The surface this binder covers is mostly β-strand: a patch of greasy side chains interspersed with hydroxyls and a few charges, with loop residues at its margin. It belongs to a bacterial DOMON-like domain-containing protein, and the binder is a nanobody, a single antibody domain that makes contact mainly through its three CDR loops. Nothing here comes from the bench: the structures are modelled, and each effect is called from how confident a structure predictor is in the interface. Both chains are numbered sequentially from their first residue, so the nanobody numbers follow no antibody scheme.

Target: MTAFSLHPFPDQDSDGVTIRGAIAHTEQALVLSFLLQGNLGGLVLPTATEEKRCDNLWQATCLEMFWAEEGEKNYWELNLAPSGAWNVYAFTGYRTGMREEGRIGEPIITTHRTADSFSLTAELRIGILHLDNAPLRVGVSTVLKHRDSRLSYWALAHPEERPDFHAPKTFLLLV

Starting binder: QVQLQESGGGLVQAGGSLRLSCAASGNTDSLYLMGWYRQAPGKEREFVAAITWNGNAFYADSVKGRFTISRDNAKNTVYLQMNSLKPEDTAVYYCASIFLGYWGQGTQVTVSS

In the starting model, the binder's CDR3 residue Phe99 packs across target residues Arg20, Gly21, Ser33, Phe34 and Leu35, with Leu100 beside it on Arg20. In CDR1, Tyr32 packs on Leu35 and Ser117 and hydrogen-bonds to Ser117. Binder residues Leu33, Phe47, Ala50 and Ile98 gather around target Met1. From CDR2, Thr52 and Phe58 reach Thr121, Phe58 also touches Val31, Trp53 meets His112, and Asn54 and Asn56 meet Thr110. Framework Asp61 hydrogen-bonds to the backbone of Glu27, despite the like charge of that residue's side chain.

Each round below alters the current lead, the best design so far.

## Round 1: Asn56Arg

The Asn56Arg variant, modelled in complex with the target, is seemingly a stronger binder, and it becomes the current lead. Position 56 lies in CDR2. The old Asn56 hydrogen-bonds to target Thr110. Arg56 instead packs on Ile108 and forms a salt bridge with Glu123. The likely gain is charge pairing: a positive side chain now answers an acidic target residue that the neutral asparagine leaves unpaired.

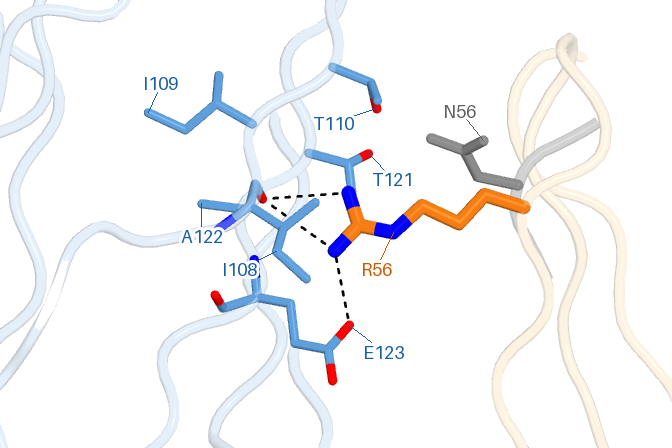
Close-up of Asn56Arg, with the old side chain in gray, the new one in orange and target residues Ile108, Ile109, Thr110, Thr121, Ala122 and Glu123 in blue. These views use one predicted model apiece and draw its polar contacts as dashes; the text counts only contacts that most of the models share.

## Round 2: Thr52Arg

On the matter of Thr52Arg, predicted binding suffers badly, and the current lead stays. Thr52, also in CDR2, is a small side chain packed on target Thr121. The model finds no placement for Arg52 that it trusts, so no new contacts can be read. A plausible reason is size: arginine is far bulkier than the threonine it replaces.

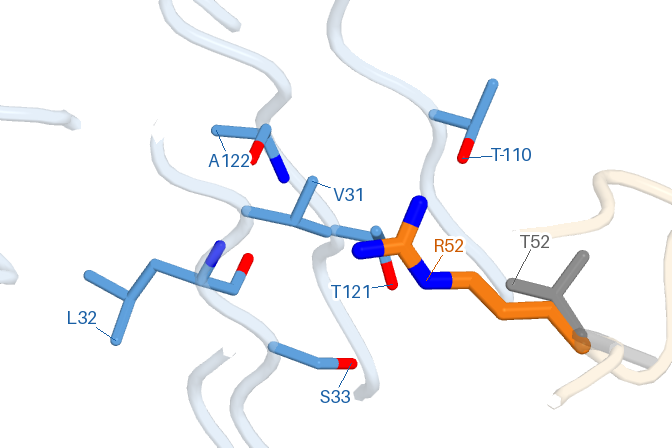
Thr52Arg laid onto the earlier design's pose, near target residues Val31, Leu32, Ser33, Thr110, Thr121 and Ala122.

## Round 3: Phe58Leu/Phe99Leu

Carrying Phe58Leu/Phe99Leu, the binder is, in relation to the current lead, predicted to be about unchanged in binding; the lead is kept. In CDR2, Phe58 packs on Val31 and Thr121, whereas Leu58 packs on Val31 and Met1. In CDR3, Leu99 keeps Gly21, Ser33 and Leu35, adds Ala22, and gives up Arg20 and Phe34. Neighbouring Leu100 shifts its packing from Arg20 to Leu35. Both substitutions keep a hydrophobic side chain, which may be why the pair is tolerated.

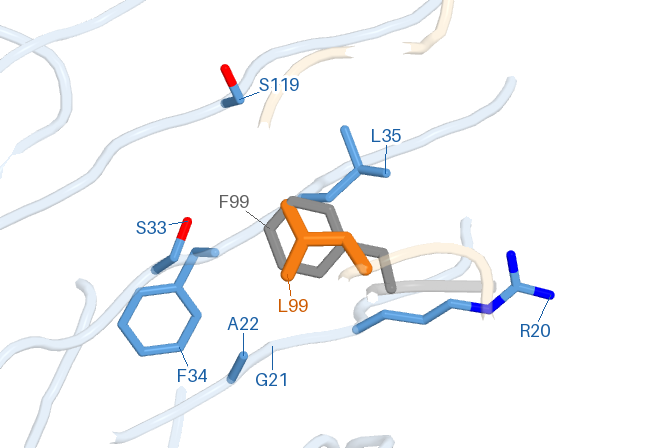
Close-up of Phe99Leu among target residues Arg20, Gly21, Ala22, Ser33, Phe34, Leu35 and Ser119.

## Round 4: Leu33Asp/Leu100Arg

Leu33Asp/Leu100Arg, compared with the current lead, is predicted to reduce affinity for the target by a wide margin, so the lead stays. Leu33, in CDR1, packs on target Met1; Leu100, in CDR3, packs on Arg20. Neither replacement is placed with confidence. The pair puts charge where two hydrophobic side chains were, and Arg100 would bring a positive charge towards the target's own Arg20, a likely source of trouble. The round cannot say which substitution does more harm.

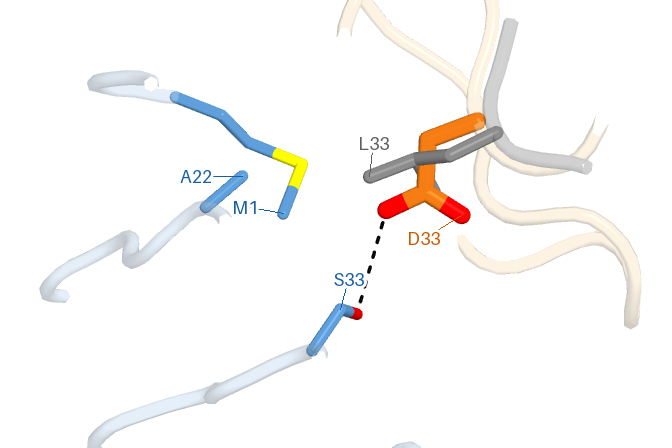
Close-up of Leu33Asp beside target residues Met1, Ala22 and Ser33.

## Round 5: Leu33Ala/Phe99Ser

Tried Leu33Ala/Phe99Ser; binding to the target drops sharply, per model, and the current lead is retained. The lead has Leu33 on Met1 and Phe99 spread over Arg20, Gly21, Ser33, Phe34 and Leu35. The model commits to no position for Ala33 or Ser99. Both new side chains are much smaller, so the inference is a loss of hydrophobic packing, though the shares of the two substitutions remain unknown.

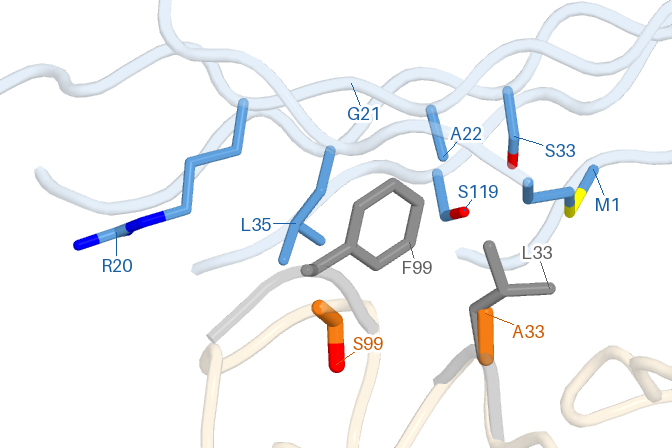
Leu33Ala/Phe99Ser laid onto the earlier design's pose, with target residues Met1, Arg20, Gly21, Ala22, Ser33, Leu35 and Ser119.

## Round 6: Tyr32Trp/Phe99His

If Tyr32Trp/Phe99His is tested, it should come out about level with the current lead, which is not replaced. Tyr32 in the lead packs on Leu35, His112 and Ser117 and hydrogen-bonds to Ser117. Trp32 gives up that bond and packs on His112 and Ser119. His99 keeps Gly21, Ser33 and Leu35, loses Arg20 and Phe34, and hydrogen-bonds to Ser33. Leu100 also gains packing on Leu35. Aromatic rings remain at both positions, which may help the pair hold its own.

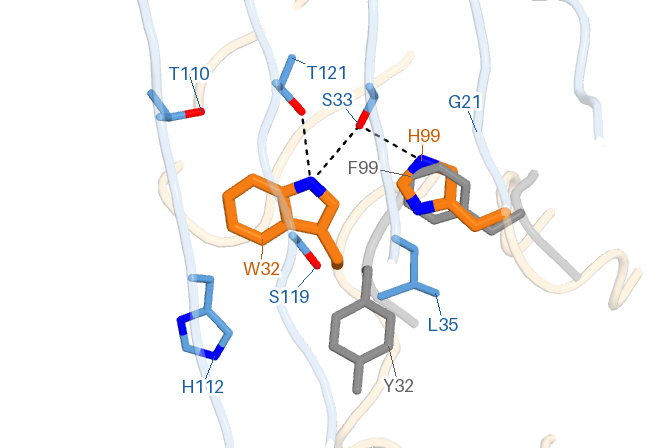
Close-up of Tyr32Trp/Phe99His with target residues Gly21, Ser33, Leu35, Thr110, His112, Ser119 and Thr121.

## Round 7: Leu100Phe

The Leu100Phe variant, modelled in complex with the target, is seemingly a stronger binder and is carried forward. At this CDR3 position, leucine packs on Arg20 alone; phenylalanine packs on Arg20 and Leu35. The larger hydrophobic side chain probably covers more of the strand surface. Elsewhere, binder Asp29 gains a hydrogen bond to target Gln37, though it also comes near Asp116, which carries the same negative charge.

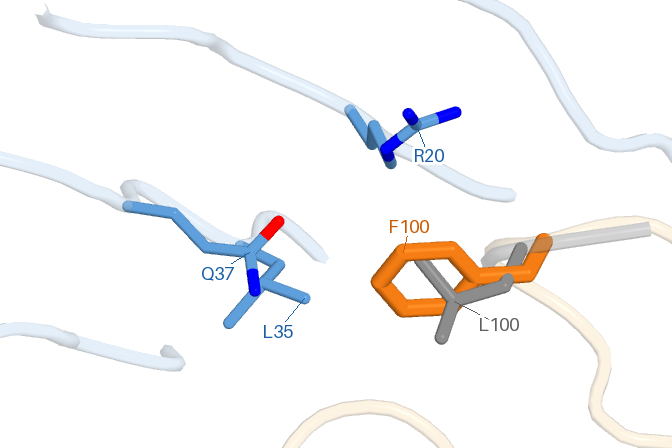
Close-up of Leu100Phe with target residues Arg20, Leu35 and Gln37.

## Round 8: Phe58Val

On the matter of Phe58Val, predicted binding is essentially unaffected, and the current lead stands. Phe58 now packs on Val31, Thr121 and Glu123; Val58 keeps only Val31. The substitution trims the side chain but leaves it hydrophobic, suggesting that contact with Val31 may matter more here than the wider reach of the ring.

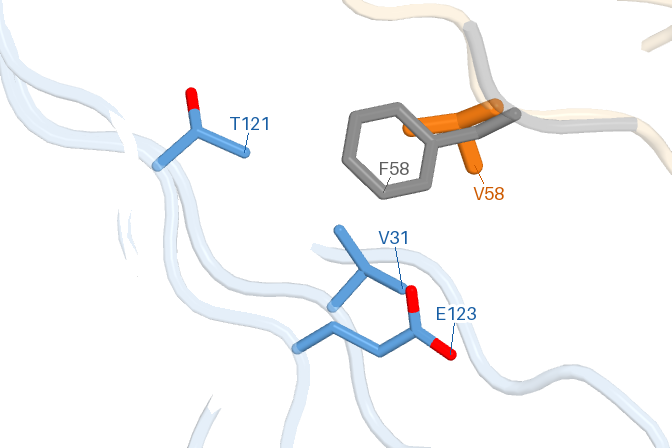
Close-up of Phe58Val with target residues Val31, Thr121 and Glu123.

## Round 9: Phe58Ser/Phe100Tyr

Carrying Phe58Ser/Phe100Tyr, the binder is, in relation to the current lead, predicted to be severely impaired in binding; the lead remains. Ser58 still packs on Val31 but loses Thr121 and Glu123. Tyr100 keeps Arg20 and Leu35 and even adds a hydrogen bond to Gln37, while Asn54 lets go of Thr110. Valine at 58 loses the same two contacts without such a drop, so lost contacts alone do not explain the result. Serine's polarity is one possible cause, but Tyr100 is not cleared.

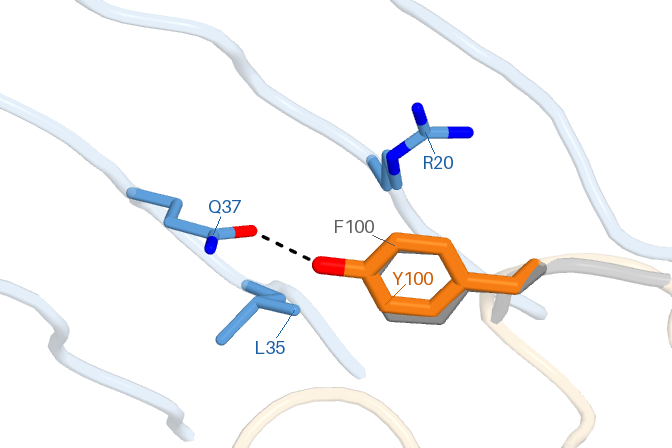
Close-up of Phe100Tyr with target residues Arg20, Leu35 and Gln37.

## Round 10: Tyr32Leu/Phe58Ile

Tyr32Leu/Phe58Ile, compared with the current lead, is predicted to enhance affinity for the target, and the pair is carried forward. Leu32 keeps His112 but loses Leu35 and Ser117, including the hydrogen bond. Ile58 keeps Val31 and drops Thr121 and Glu123. Ile98 also leaves Met1. In return, Asp29 hydrogen-bonds to Ser117, and Arg56 to the backbone of Thr121. These new polar contacts may offset the losses, but the credit belongs to the pair, not to either substitution.

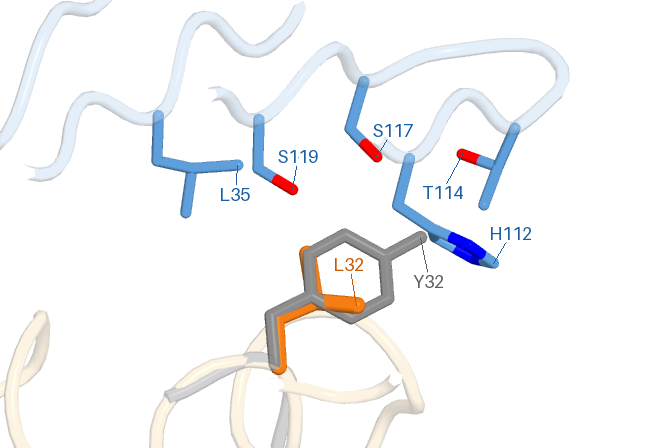
Close-up of Tyr32Leu with target residues Leu35, His112, Thr114, Ser117 and Ser119.

## Round 11: Phe99Gln

Tried Phe99Gln; binding to the target drops heavily, per model, and the current lead stays. This time position 99 is changed alone. Gln99 retains Gly21 and Leu35 and hydrogen-bonds to Ser33, but its packing on Arg20, Ser33 and Phe34 is gone. Arg56 also loses its hydrogen bonds to Thr110 and to the backbones of Ile108 and Thr121. Glutamine is polar and has no ring, so it is probably a poor stand-in for phenylalanine on this greasy patch.

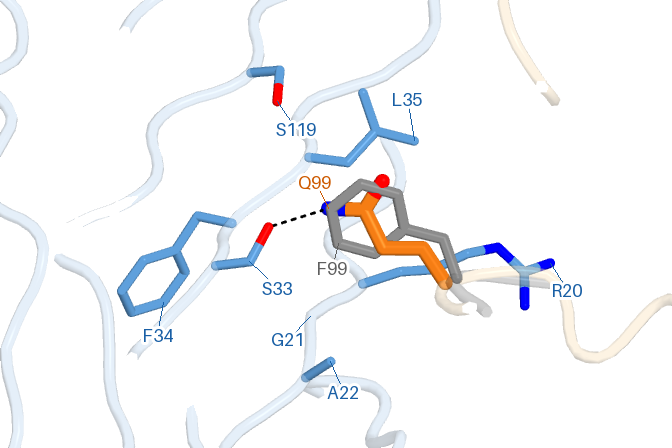
Close-up of Phe99Gln with target residues Arg20, Gly21, Ala22, Ser33, Phe34, Leu35 and Ser119.

## Round 12: Thr52Asn

If Thr52Asn is tested, it should come out roughly level with the current lead, which is kept. Thr52 packs on Thr121; Asn52 hydrogen-bonds to both Thr110 and Thr121, and Leu32 gains packing on Leu35. Against that, Arg56 loses the same three hydrogen bonds as in the previous round. Here their loss brings no clear penalty, perhaps because asparagine, small and polar, supplies hydrogen bonds of its own.

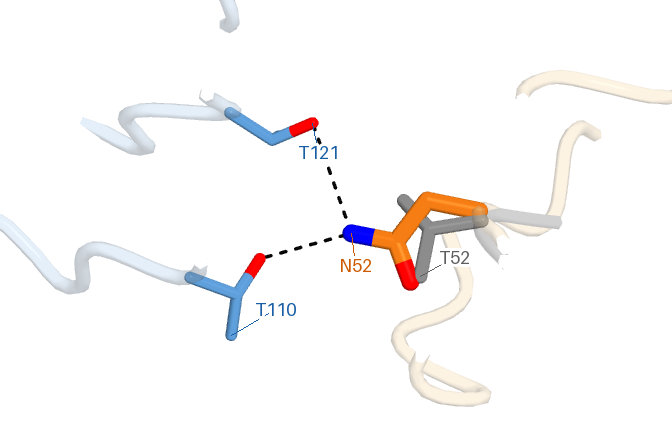
Close-up of Thr52Asn with target residues Thr110 and Thr121.

## Round 13: Thr28Ile/Ile58Val

The Thr28Ile/Ile58Val variant, modelled in complex with the target, is seemingly little different as a binder, and the current lead is not displaced. Thr28, in CDR1, has no steady contact with the target; Ile28 packs on Thr114. Val58 keeps the Val31 contact of Ile58, and Ile98 returns to Met1. Exchanging one branched hydrophobic side chain for another at 58 is a mild change, consistent with the flat result.

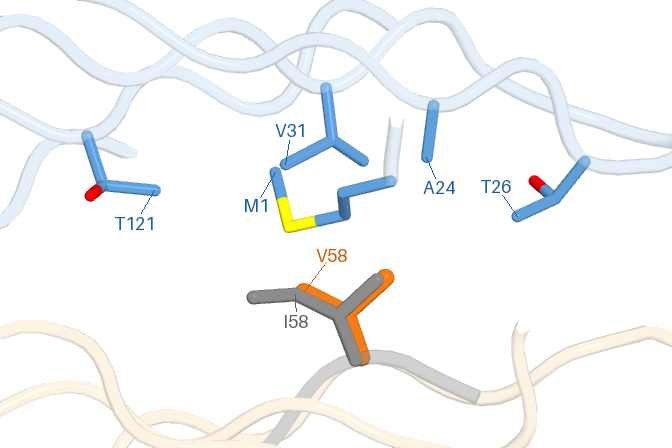
Close-up of Ile58Val with target residues Met1, Ala24, Thr26, Val31 and Thr121.

## Round 14: Phe99Trp/Phe100Val

On the matter of Phe99Trp/Phe100Val, predicted binding suffers greatly, and the current lead stays. Trp99 keeps every contact of Phe99, adds Ser119, and makes a hydrogen bond to Arg20 through its own backbone. Val100, by contrast, loses Leu35 and Gln37 and has only a marginal touch on Arg20, while Leu32 comes away from His112. Valine may simply be too small to cover what Phe100 covers, but the bulkier Trp99 could also contribute; the pair does not separate them.

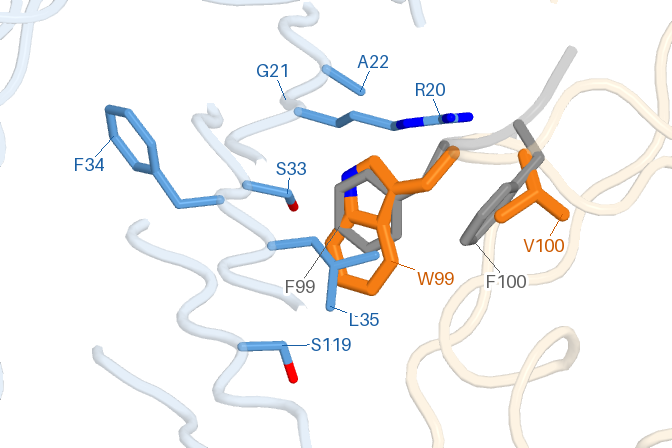
Close-up of Phe99Trp/Phe100Val with target residues Arg20, Gly21, Ala22, Ser33, Phe34, Leu35 and Ser119.

## Round 15: Leu32Pro

Carrying Leu32Pro, the binder is, in relation to the current lead, predicted to be nearly unchanged in binding, so the lead is kept. Leu32 packs on His112, while Pro32 packs on Leu35 instead. Phe99 gains Ala22, but Asp29 loses its hydrogen bonds to Gln37 and Ser117. The contacts do not show why these losses cost so little; proline at least keeps the position nonpolar.

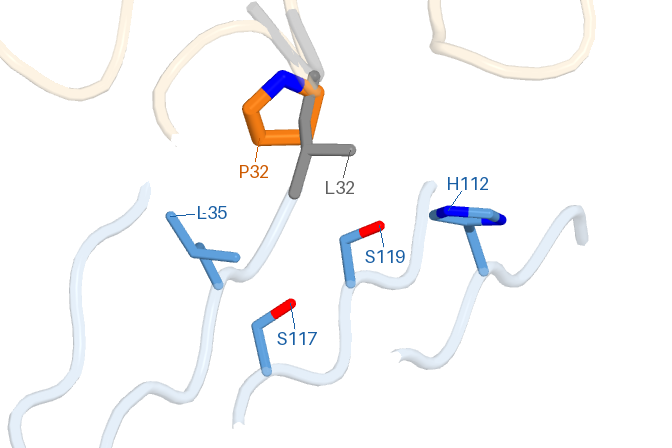
Close-up of Leu32Pro with target residues Leu35, His112, Ser117 and Ser119.

## Round 16: Thr28Ile

Thr28Ile, compared with the current lead, is predicted to preserve affinity for the target, with no clear gain, and is not carried forward. Ile28 again packs on Thr114, now without a change at 58. Asn54 gains a hydrogen bond to His112, and Asp29 no longer sits close to Asp116. The added hydrophobic contact is probably too peripheral to count for much.

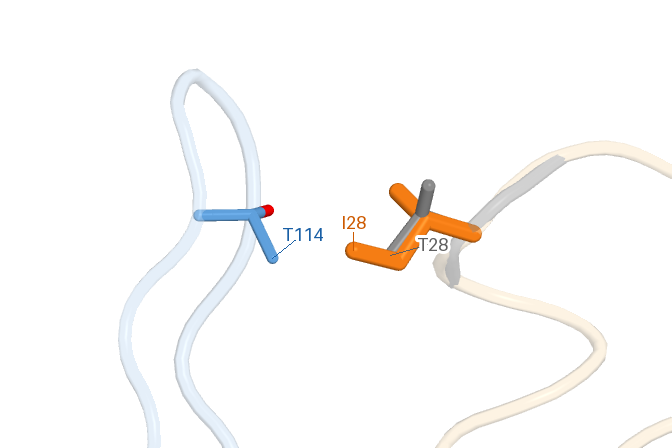
Close-up of Thr28Ile with target residue Thr114.

## The design that remains

The best design overall is the lead set in round 10. It carries Asn56Arg, Leu100Phe, Tyr32Leu and Phe58Ile, and is predicted to bind far better than the starting nanobody.

Final binder: QVQLQESGGGLVQAGGSLRLSCAASGNTDSLLLMGWYRQAPGKEREFVAAITWNGRAIYADSVKGRFTISRDNAKNTVYLQMNSLKPEDTAVYYCASIFFGYWGQGTQVTVSS

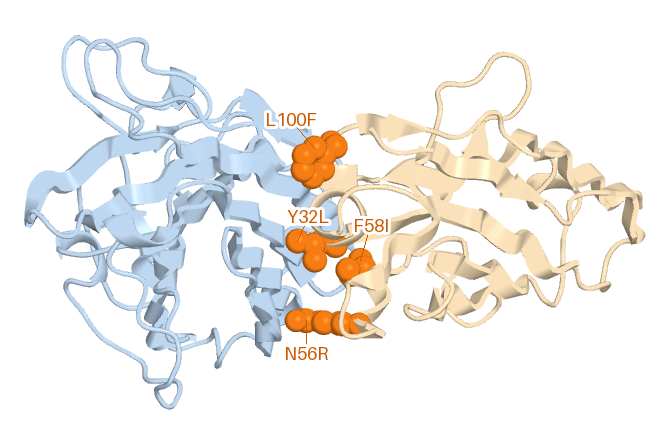
The whole final complex, with the target in pale blue, the binder in pale orange and the side chains that differ from the start as orange spheres.

## What this target wants from a binder

The predictions favor a hydrophobic CDR3 tip against Arg20, Gly21, Ser33, Phe34 and Leu35. Phenylalanine at 99 is the safest choice: glutamine alone is heavily penalized, while leucine and histidine hold level only in pairs. At 100, phenylalanine beats leucine; arginine, tyrosine and valine all appear in failing pairs, so their individual costs are unsettled.

In CDR2, arginine at 56 suits the side near Glu123. Position 52 wants something small, threonine or asparagine, and not arginine. Position 58 accepts leucine, valine or isoleucine facing Val31; serine is best avoided, though it was tried only alongside Tyr100.

CDR1 is more forgiving at 32, where leucine belongs to an improving pair and proline roughly matches it. Leucine at 33, against Met1, is worth keeping, since both pairs that replace it fare far worse, even if neither proves its role. Isoleucine at 28 adds a contact without a clear predicted benefit.

The broader lesson is that a longer list of contacts does not guarantee a better prediction. What this surface seems to favor is hydrophobic cover over the strands, a positive charge near Glu123, and no bulky or charged side chain forced into a place held by a small or greasy one.